# Editing a nanobody against a DNA-binding transcriptional regulator

The nanobody covers a mostly helical surface, rich in lysine and leucine, and the adjoining C-terminal tail of a DNA-binding transcriptional regulator from Bacteria candidate phyla. All structures and binding outcomes here are computed rather than measured.

Target sequence: MKNLDDRDNWKNEDTTRLFRAVLELKTVNEAEMFFRDLMTPQEIETFAERFKVAELLTKGVSYREIYKQTKVSTATITRINQWLERGMGGYKMAISRLNLTGKHQHTKTGTVL

Starting nanobody: QVQLQESGGGLVQAGGSLRLSCAASGNTSSISLSGWYRQAPGKERELVAGIFKTGLTFYADSVKGRFTISRDNAKNTVYLQMNSLKPEDTAVYYCAVVSSDKYSVVNYTLYWGQGTQVTVSS

Backbone model:
Amino acid sequence: MKNLDDRDNWKNEDTTRLFRAVLELKTVNEAEMFFRDLMTPQEIETFAERFKVAELLTKGVSYREIYKQTKVSTATITRINQWLERGMGGYKMAISRLNLTGKHQHTKTGTVL
Amino acid sequence: QVQLQESGGGLVQAGGSLRLSCAASGNTSSISLSGWYRQAPGKERELVAGIFKTGLTFYADSVKGRFTISRDNAKNTVYLQMNSLKPEDTAVYYCAVVSSDKYSVVNYTLYWGQGTQVTVSS
């Protein structure tokens, strides 16, 4: 399977510096401060919506139902799904870590059947 | 509720293989993500591998190419095939699943298994 981002023209010292700064953020509040300085409210909302679409897609939610919830176009949902499946793996990594490591989740111990 | 039962741990020589199993029971239809994490003494737990309801998989860089996660939907069981084991893989391995309303990204519950010890001797 080909990686959709095989054309890596966007990587440079400036983008690397940006992502190093992102890695210094330690709390949701710190991330909100930094990204609100960097982005407009519309940009924040758009990217949050894209992430939600990716999450719904990993749950097997149909495109029709995603549209009902989000009003994101089928074309946009398709593009997000392409990146979820064949992109850099970033959506899968972030969603897995957010949901499985339990940082902000209710946790239960399993029992023997 | 969801109940999890791990099996397959044990002692193995470096370079060897083990297969961990995690059988799920209860309200398994709400499981959207299953995975394995591990915790070595004195270290923070690490997400090792995950498999989404759709079949997409994720691996930590430290195990990529050596470990394979898979799922048998008929048995509600998730497997972790661990090959080319190293002493650094020694840890308690926990099965984990995410149960959530299908249409919600904010309301989810994480269930853990009891853990199974994997010890890799040099």
């Amino acid at each position: 399977m080909k990686n959709l981002d095989d054309r890596d023209n966007w990587k440079n010292e400036d983008t690397t510096r940006l992502f190093r700064a992102v890695l210094e953020l330690k709390t949701v509040n710190e991330a909100e401060m930094f990204f609100r300085d960097l982005m407009t409210p519309q940009e924040i909302e758009t990217f949050a919506e894209r992430f939600k679409v990716a999450e719904l897609l990993t749950k097997g939610v149909s495109y029709r139902e995603i549209y009902k919830q989000t009003k994101v176009s089928t074309a946009t949902i398709t593009r997000i799904n392409q990146w979820l499946e064949r992109g850099m793996g970033g959506y899968k990594m972030a969603i897995s870590r957010l949901n499985l490591t339990g940082k902000h989740q209710h946790t239960k111990t399993g029992t023997v059947l | 509720q969801v109940q999890l039962q791990e099996s397959g741990g044990g002692l193995v020589q470096a370079g060897g293989s083990l297969r961990l199993s995690c059988a799920a029971s209860g309200n398994t239809s709400s499981i959207s993500l299953s995975g394995w994490y591990r915790q070595a003494p004195g270290k923070e737990r690490e997400l090792v591998a995950g498999i989404f309801k759709t079949g997409l998989t994720f691996y930590a860089d430290s195990v990529k190419g050596r470990f394979t996660i898979s799922r048998d939907n008929a048995k509600n069981t998730v497997y972790l095939q661990m090959n080319s084991l190293k002493p650094e893989d020694t840890a308690v391995y926990y099965c984990a699943v995410v149960s959530s309303d299908k249409y919600s990204v904010v309301n989810y519950t994480l269930y853990w298994g009891q853990g199974t010890q994997v010890t890799v001797s040099s």

Numbering is sequential along each chain, without an antibody scheme. Residues belong to the binder unless identified as the target's. The baseline is the best design so far.

## Round 1: L56->N and Y108->R

Per the model, binding after L56->N and Y108->R stays about level with the baseline. In CDR2, N56 keeps leucine's contact with target K92 but loses target L84 and E85. In CDR3, R108 hydrogen-bonds to target N99, which tyrosine only grazes. Loss and gain may cancel, and neither edit is kept.

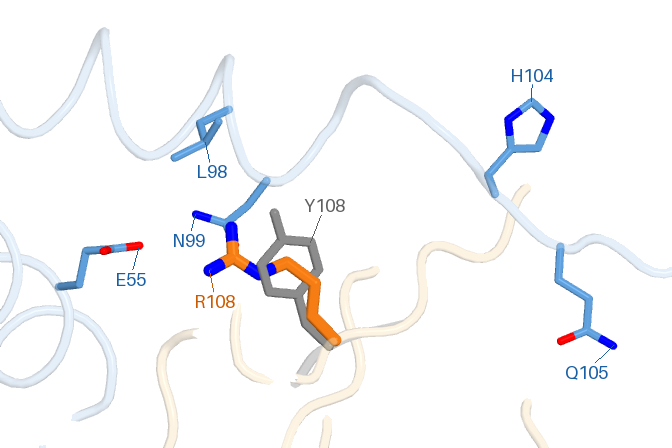
Y108->R near target N99, H104 and Q105, with the old side chain gray, the new one orange and target residues blue. Throughout, dashed lines are the polar contacts of just the one model drawn; a bond that most other predictions lack is treated as absent in the text.

## Round 2: K53->I

Modelling K53->I suggests better binding. In CDR2, lysine only brushes target T58 and K59, whereas isoleucine packs against that K59. The edit plausibly removes repulsion between positive charges while covering the target lysine's hydrocarbon stem. It enters the baseline.

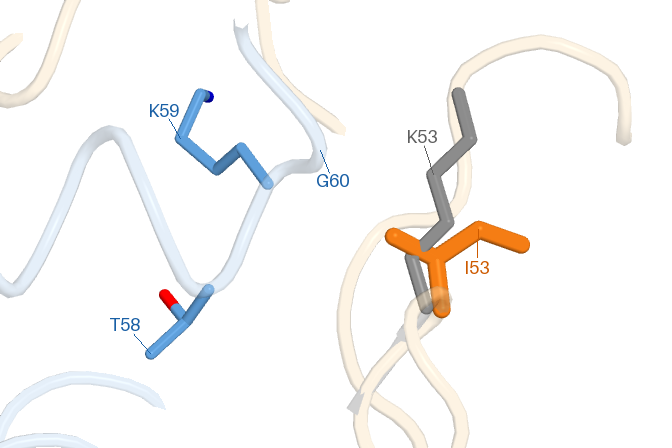
K53->I beside target T58, K59 and G60.

## Round 3: T57->D and L110->I

With T57->D and L110->I, the nanobody is expected to bind less strongly. Position 57 keeps its backbone hydrogen bond to target K92. In CDR3, I110 still meets target L100 but loses a backbone hydrogen bond to target G110, and framework L47 loses target R97. Either edit could be responsible, and both are dropped.

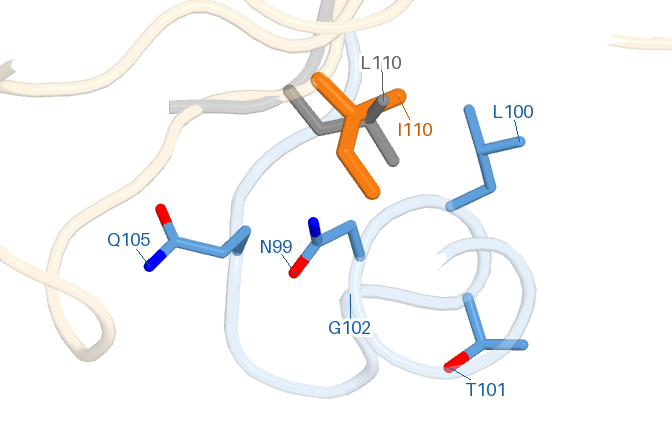
L110->I near target N99, L100 and T101.

## Round 4: F58->Y

Predicted binding after F58->Y moves upward. The CDR2 ring still lies against target K92, M93 and S96, and its new hydroxyl hydrogen-bonds to target R97. That bond likely outweighs the contact F52 loses with target S96. The edit is carried forward.

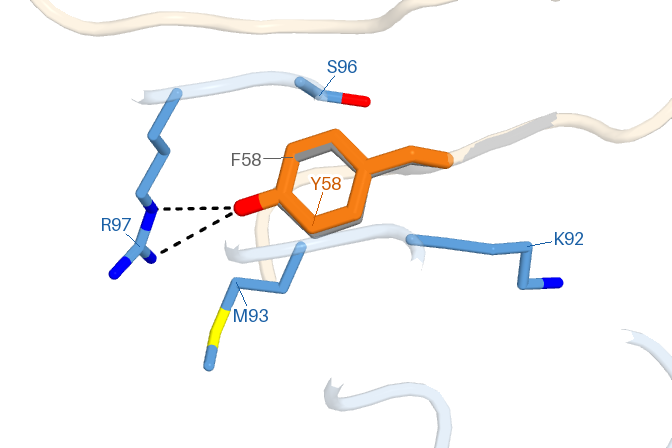
F58->Y among target K92, M93, S96 and R97.

## Round 5: V105->T and Y108->L

Modelling V105->T with Y108->L suggests essentially unchanged binding. The more polar T105 retains valine's contacts with target E55 and L56 but loses target K52. L108 stays against target N99 while giving up tyrosine's packing and hydrogen bond with target Q105. The baseline stands.

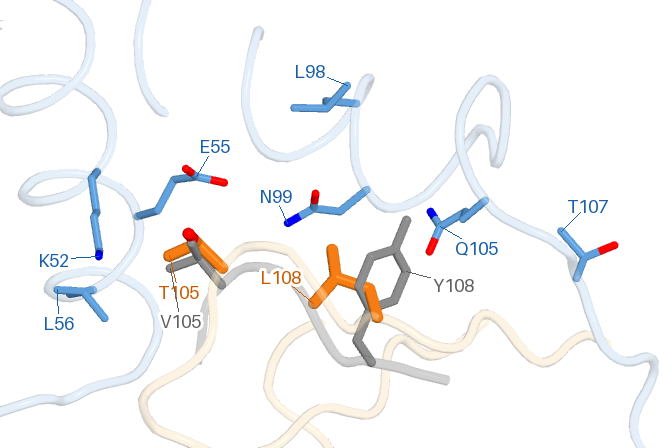
V105->T and Y108->L with target K52, E55, L56, N99 and Q105.

## Round 6: Y58->K and Y111->Q

With Y58->K and Y111->Q, the nanobody is expected to bind far less strongly. The model cannot place it reliably, so the new contacts are unknown. Y111 only skims target T109, whereas replacing Y58 removes a well-packed ring and could bring positive charge near target K92 and R97. Y58->K is thus the likelier cause, though it is not isolated. Neither edit is kept.

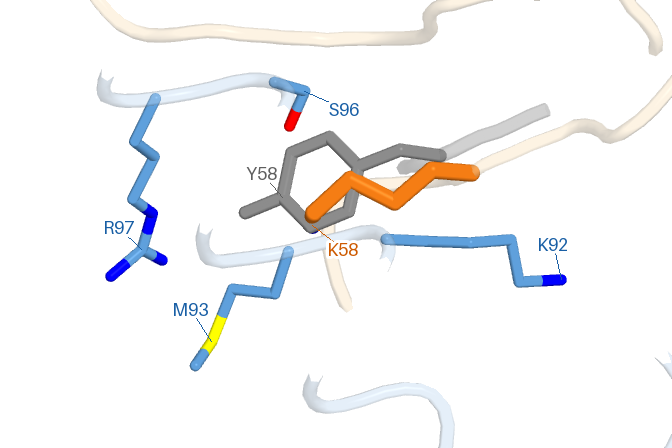
Y58->K with target K92, M93, S96 and R97.

## Round 7: S32->D

Computed binding after S32->D moves neither up nor down appreciably. Serine in CDR1 lightly touches target T58 and K59, and aspartate forms a salt bridge with that lysine. The cost of stripping water from the charges may offset their attraction. The baseline retains serine.

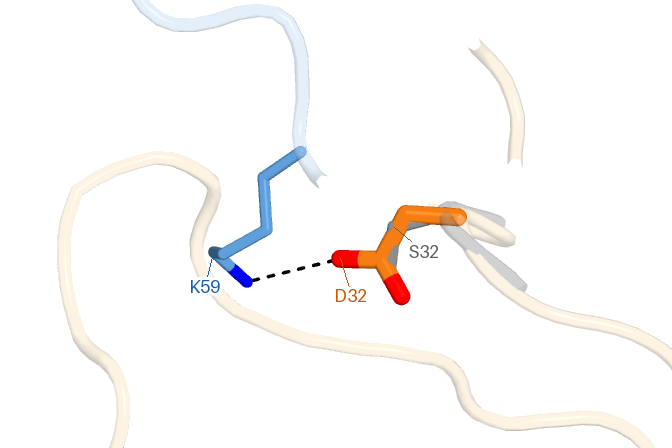
S32->D beside target K59.

## Round 8: Y103->I and L110->D

Modelling Y103->I with L110->D suggests much poorer binding. In CDR3, I103 loses tyrosine's packing against target E65 and V61 and its backbone hydrogen bond to target Q69. Charged D110 scarcely reaches target L100, leucine's nonpolar partner. L47 and Y58 also lose contacts, suggesting a wider loosening. Both edits are discarded.

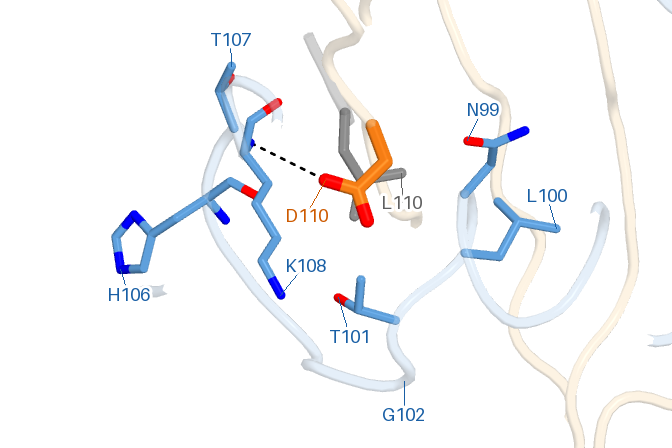
L110->D near target N99, L100 and T101.

## Round 9: S32->Q and S34->D

Given S32->Q and S34->D, the nanobody is predicted to bind less strongly. Q32 rests more fully on target K59 than serine does, position 34 remains marginal to target L100, and F52 regains target S96. These contacts do not explain the decline. The baseline is unchanged.

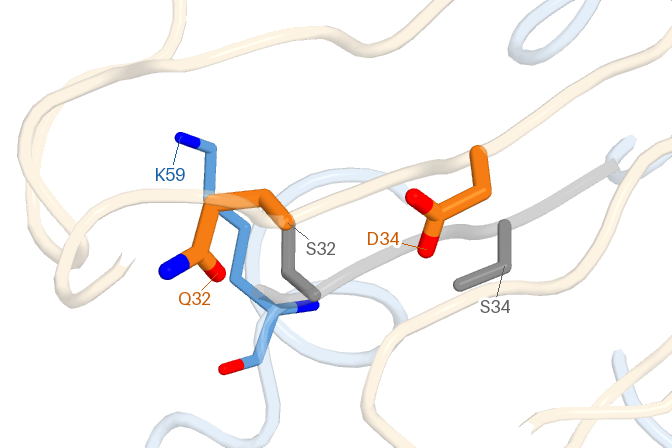
S32->Q and S34->D with target K59.

## Round 10: S32->D and Y108->L

Per the model, binding after S32->D and Y108->L rises above the baseline. D32 turns serine's light touch on target K59 into packing and a salt bridge. L108 keeps target N99 and exchanges target Q105 for contact with target H104 and a backbone-to-backbone hydrogen bond with target T107.

Because S32->D alone is neutral, leucine appears to help in this setting, perhaps by letting the target's tail settle against CDR3. Its neutral result alongside V105->T suggests that the benefit depends on context. D32 and L108 both enter the baseline.

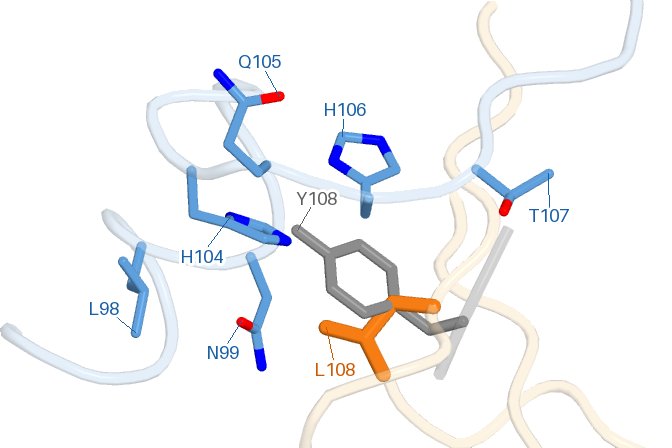
Y108->L near target N99, H104, Q105 and T107.

## Round 11: I53->P and L110->Y

Modelling I53->P with L110->Y points to much poorer binding. P53 still meets target K59. Y110 loses target H106 but spreads over target L100, T101, G102 and Q105, hydrogen-bonding to the backbone of that L100. Meanwhile, binder D32, L56 and V98 each lose packing. Proline may distort CDR2, or the bulky tyrosine may shift the interface. Neither is retained.

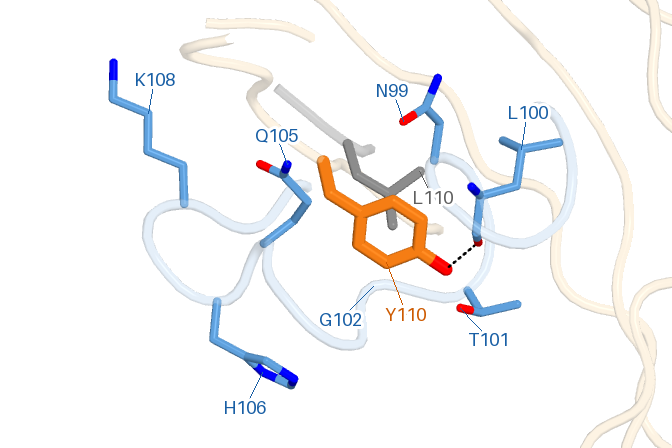
L110->Y among target L100, T101, G102, Q105 and H106.

## Round 12: F52->W and V97->A

With F52->W and V97->A, the nanobody is expected to bind far less strongly. The larger ring adds target S96 to phenylalanine's contacts, while A97 loses valine's faint touch on target L100. Binder L56 and K102 separate from target K92 and V61, respectively. Crowding by tryptophan or reduced support for CDR3 could be responsible. Both edits are dropped.

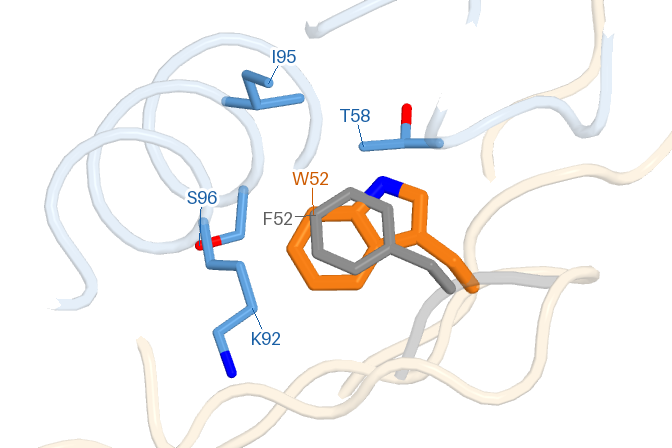
F52->W among target T58, K92, I95 and S96.

## Round 13: S34->Y and T54->H

Predicted binding after S34->Y and T54->H falls sharply. Position 34 still only grazes target L100, and H54 rests on target T58 as threonine does. Both side chains are larger, but the contacts leave the drop unexplained. The baseline stands.

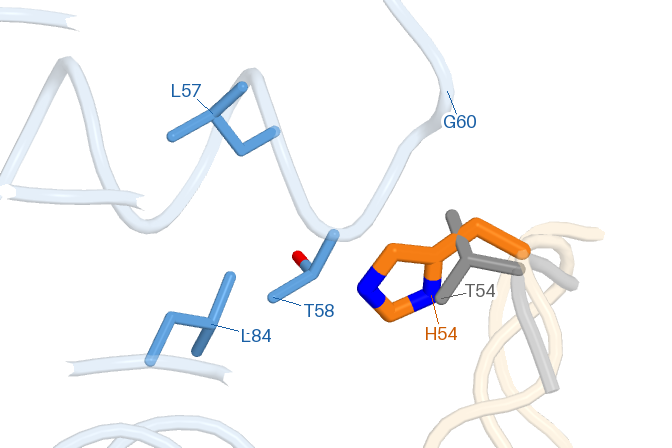
T54->H near target L57, T58, G60 and L84.

## Round 14: L56->F and Y103->W

Modelling L56->F with Y103->W suggests poorer binding. F56 keeps target L84, E85 and K92, and W103 keeps target V61, E65 and Q69. The extra bulk finds no new partners and may displace K102, which loses target V61. Neither edit is kept.

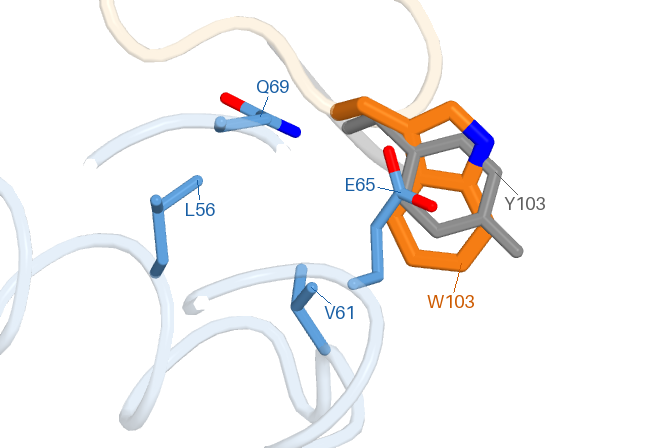
Y103->W beside target V61, E65 and Q69.

## Round 15: F52->G

Given F52->G, the nanobody is predicted to bind far less strongly, and no reliable bound arrangement emerges. Glycine removes the ring that spans target T58, K92 and I95 and makes the backbone more flexible. This single edit suggests that F52 is an anchor, and phenylalanine stays.

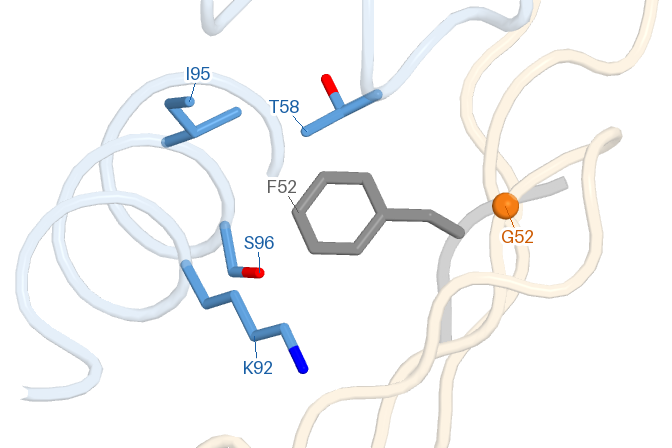
F52->G with target T58, K92, I95 and S96.

## Round 16: L56->V

Computed binding after L56->V moves downward. Valine keeps target K92 but loses target L84 and E85, and Y58 slips off target K92. Leucine's longer reach appears useful, and the similar loss with asparagine in round 1 may be offset by R108. Leucine stays.

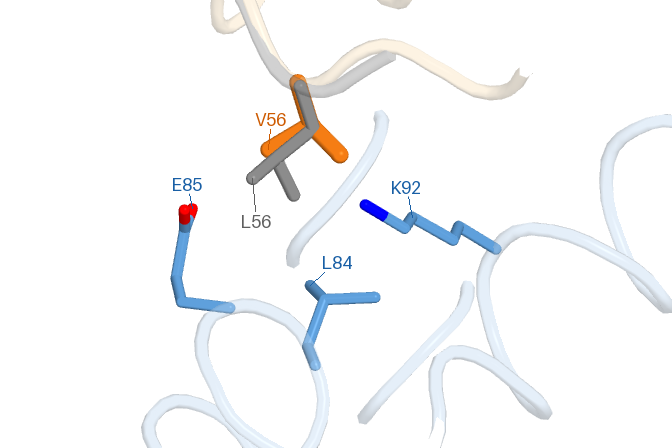
L56->V near target L84, E85 and K92.

## The final design

The best design carries S32->D, K53->I, F58->Y and Y108->L. Its predicted binding is far better than the starting nanobody's, and its interface is modelled with confidence.

Final sequence: QVQLQESGGGLVQAGGSLRLSCAASGNTSSIDLSGWYRQAPGKERELVAGIFITGLTYYADSVKGRFTISRDNAKNTVYLQMNSLKPEDTAVYYCAVVSSDKYSVVNLTLYWGQGTQVTVSS

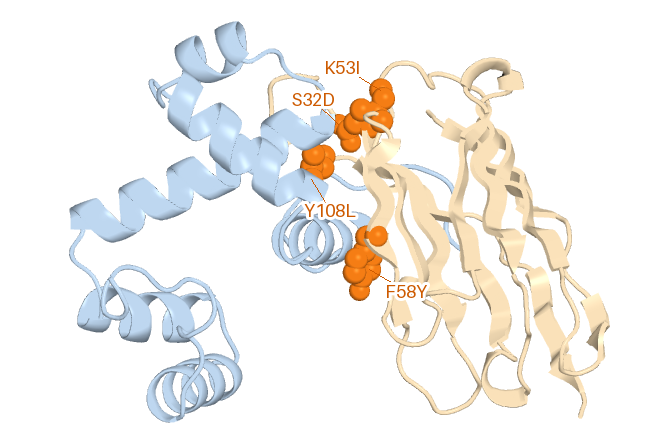
The final complex, with the target pale blue, the binder pale orange and side chains that differ from the start as orange spheres.

## What this target wants from a binder

The predictions favor a closely fitted CDR2: phenylalanine at 52, leucine at 56, and a tyrosine at 58 that both packs and hydrogen-bonds. Beside target K59, they prefer nonpolar isoleucine to lysine at 53. Aspartate at 32 is favored together with leucine at 108, which meets the target's tail. In CDR3, the best design also keeps Y103 against target V61 and E65, and L110 against target L100.

The predictions argue against removing the ring at 52 or shortening 56 to valine. Less certainly, because the evidence comes from paired edits, they discourage lysine at 58, replacement of S34, Y103 or L110, proline at 53, and extra bulk at 52, 54 or 56.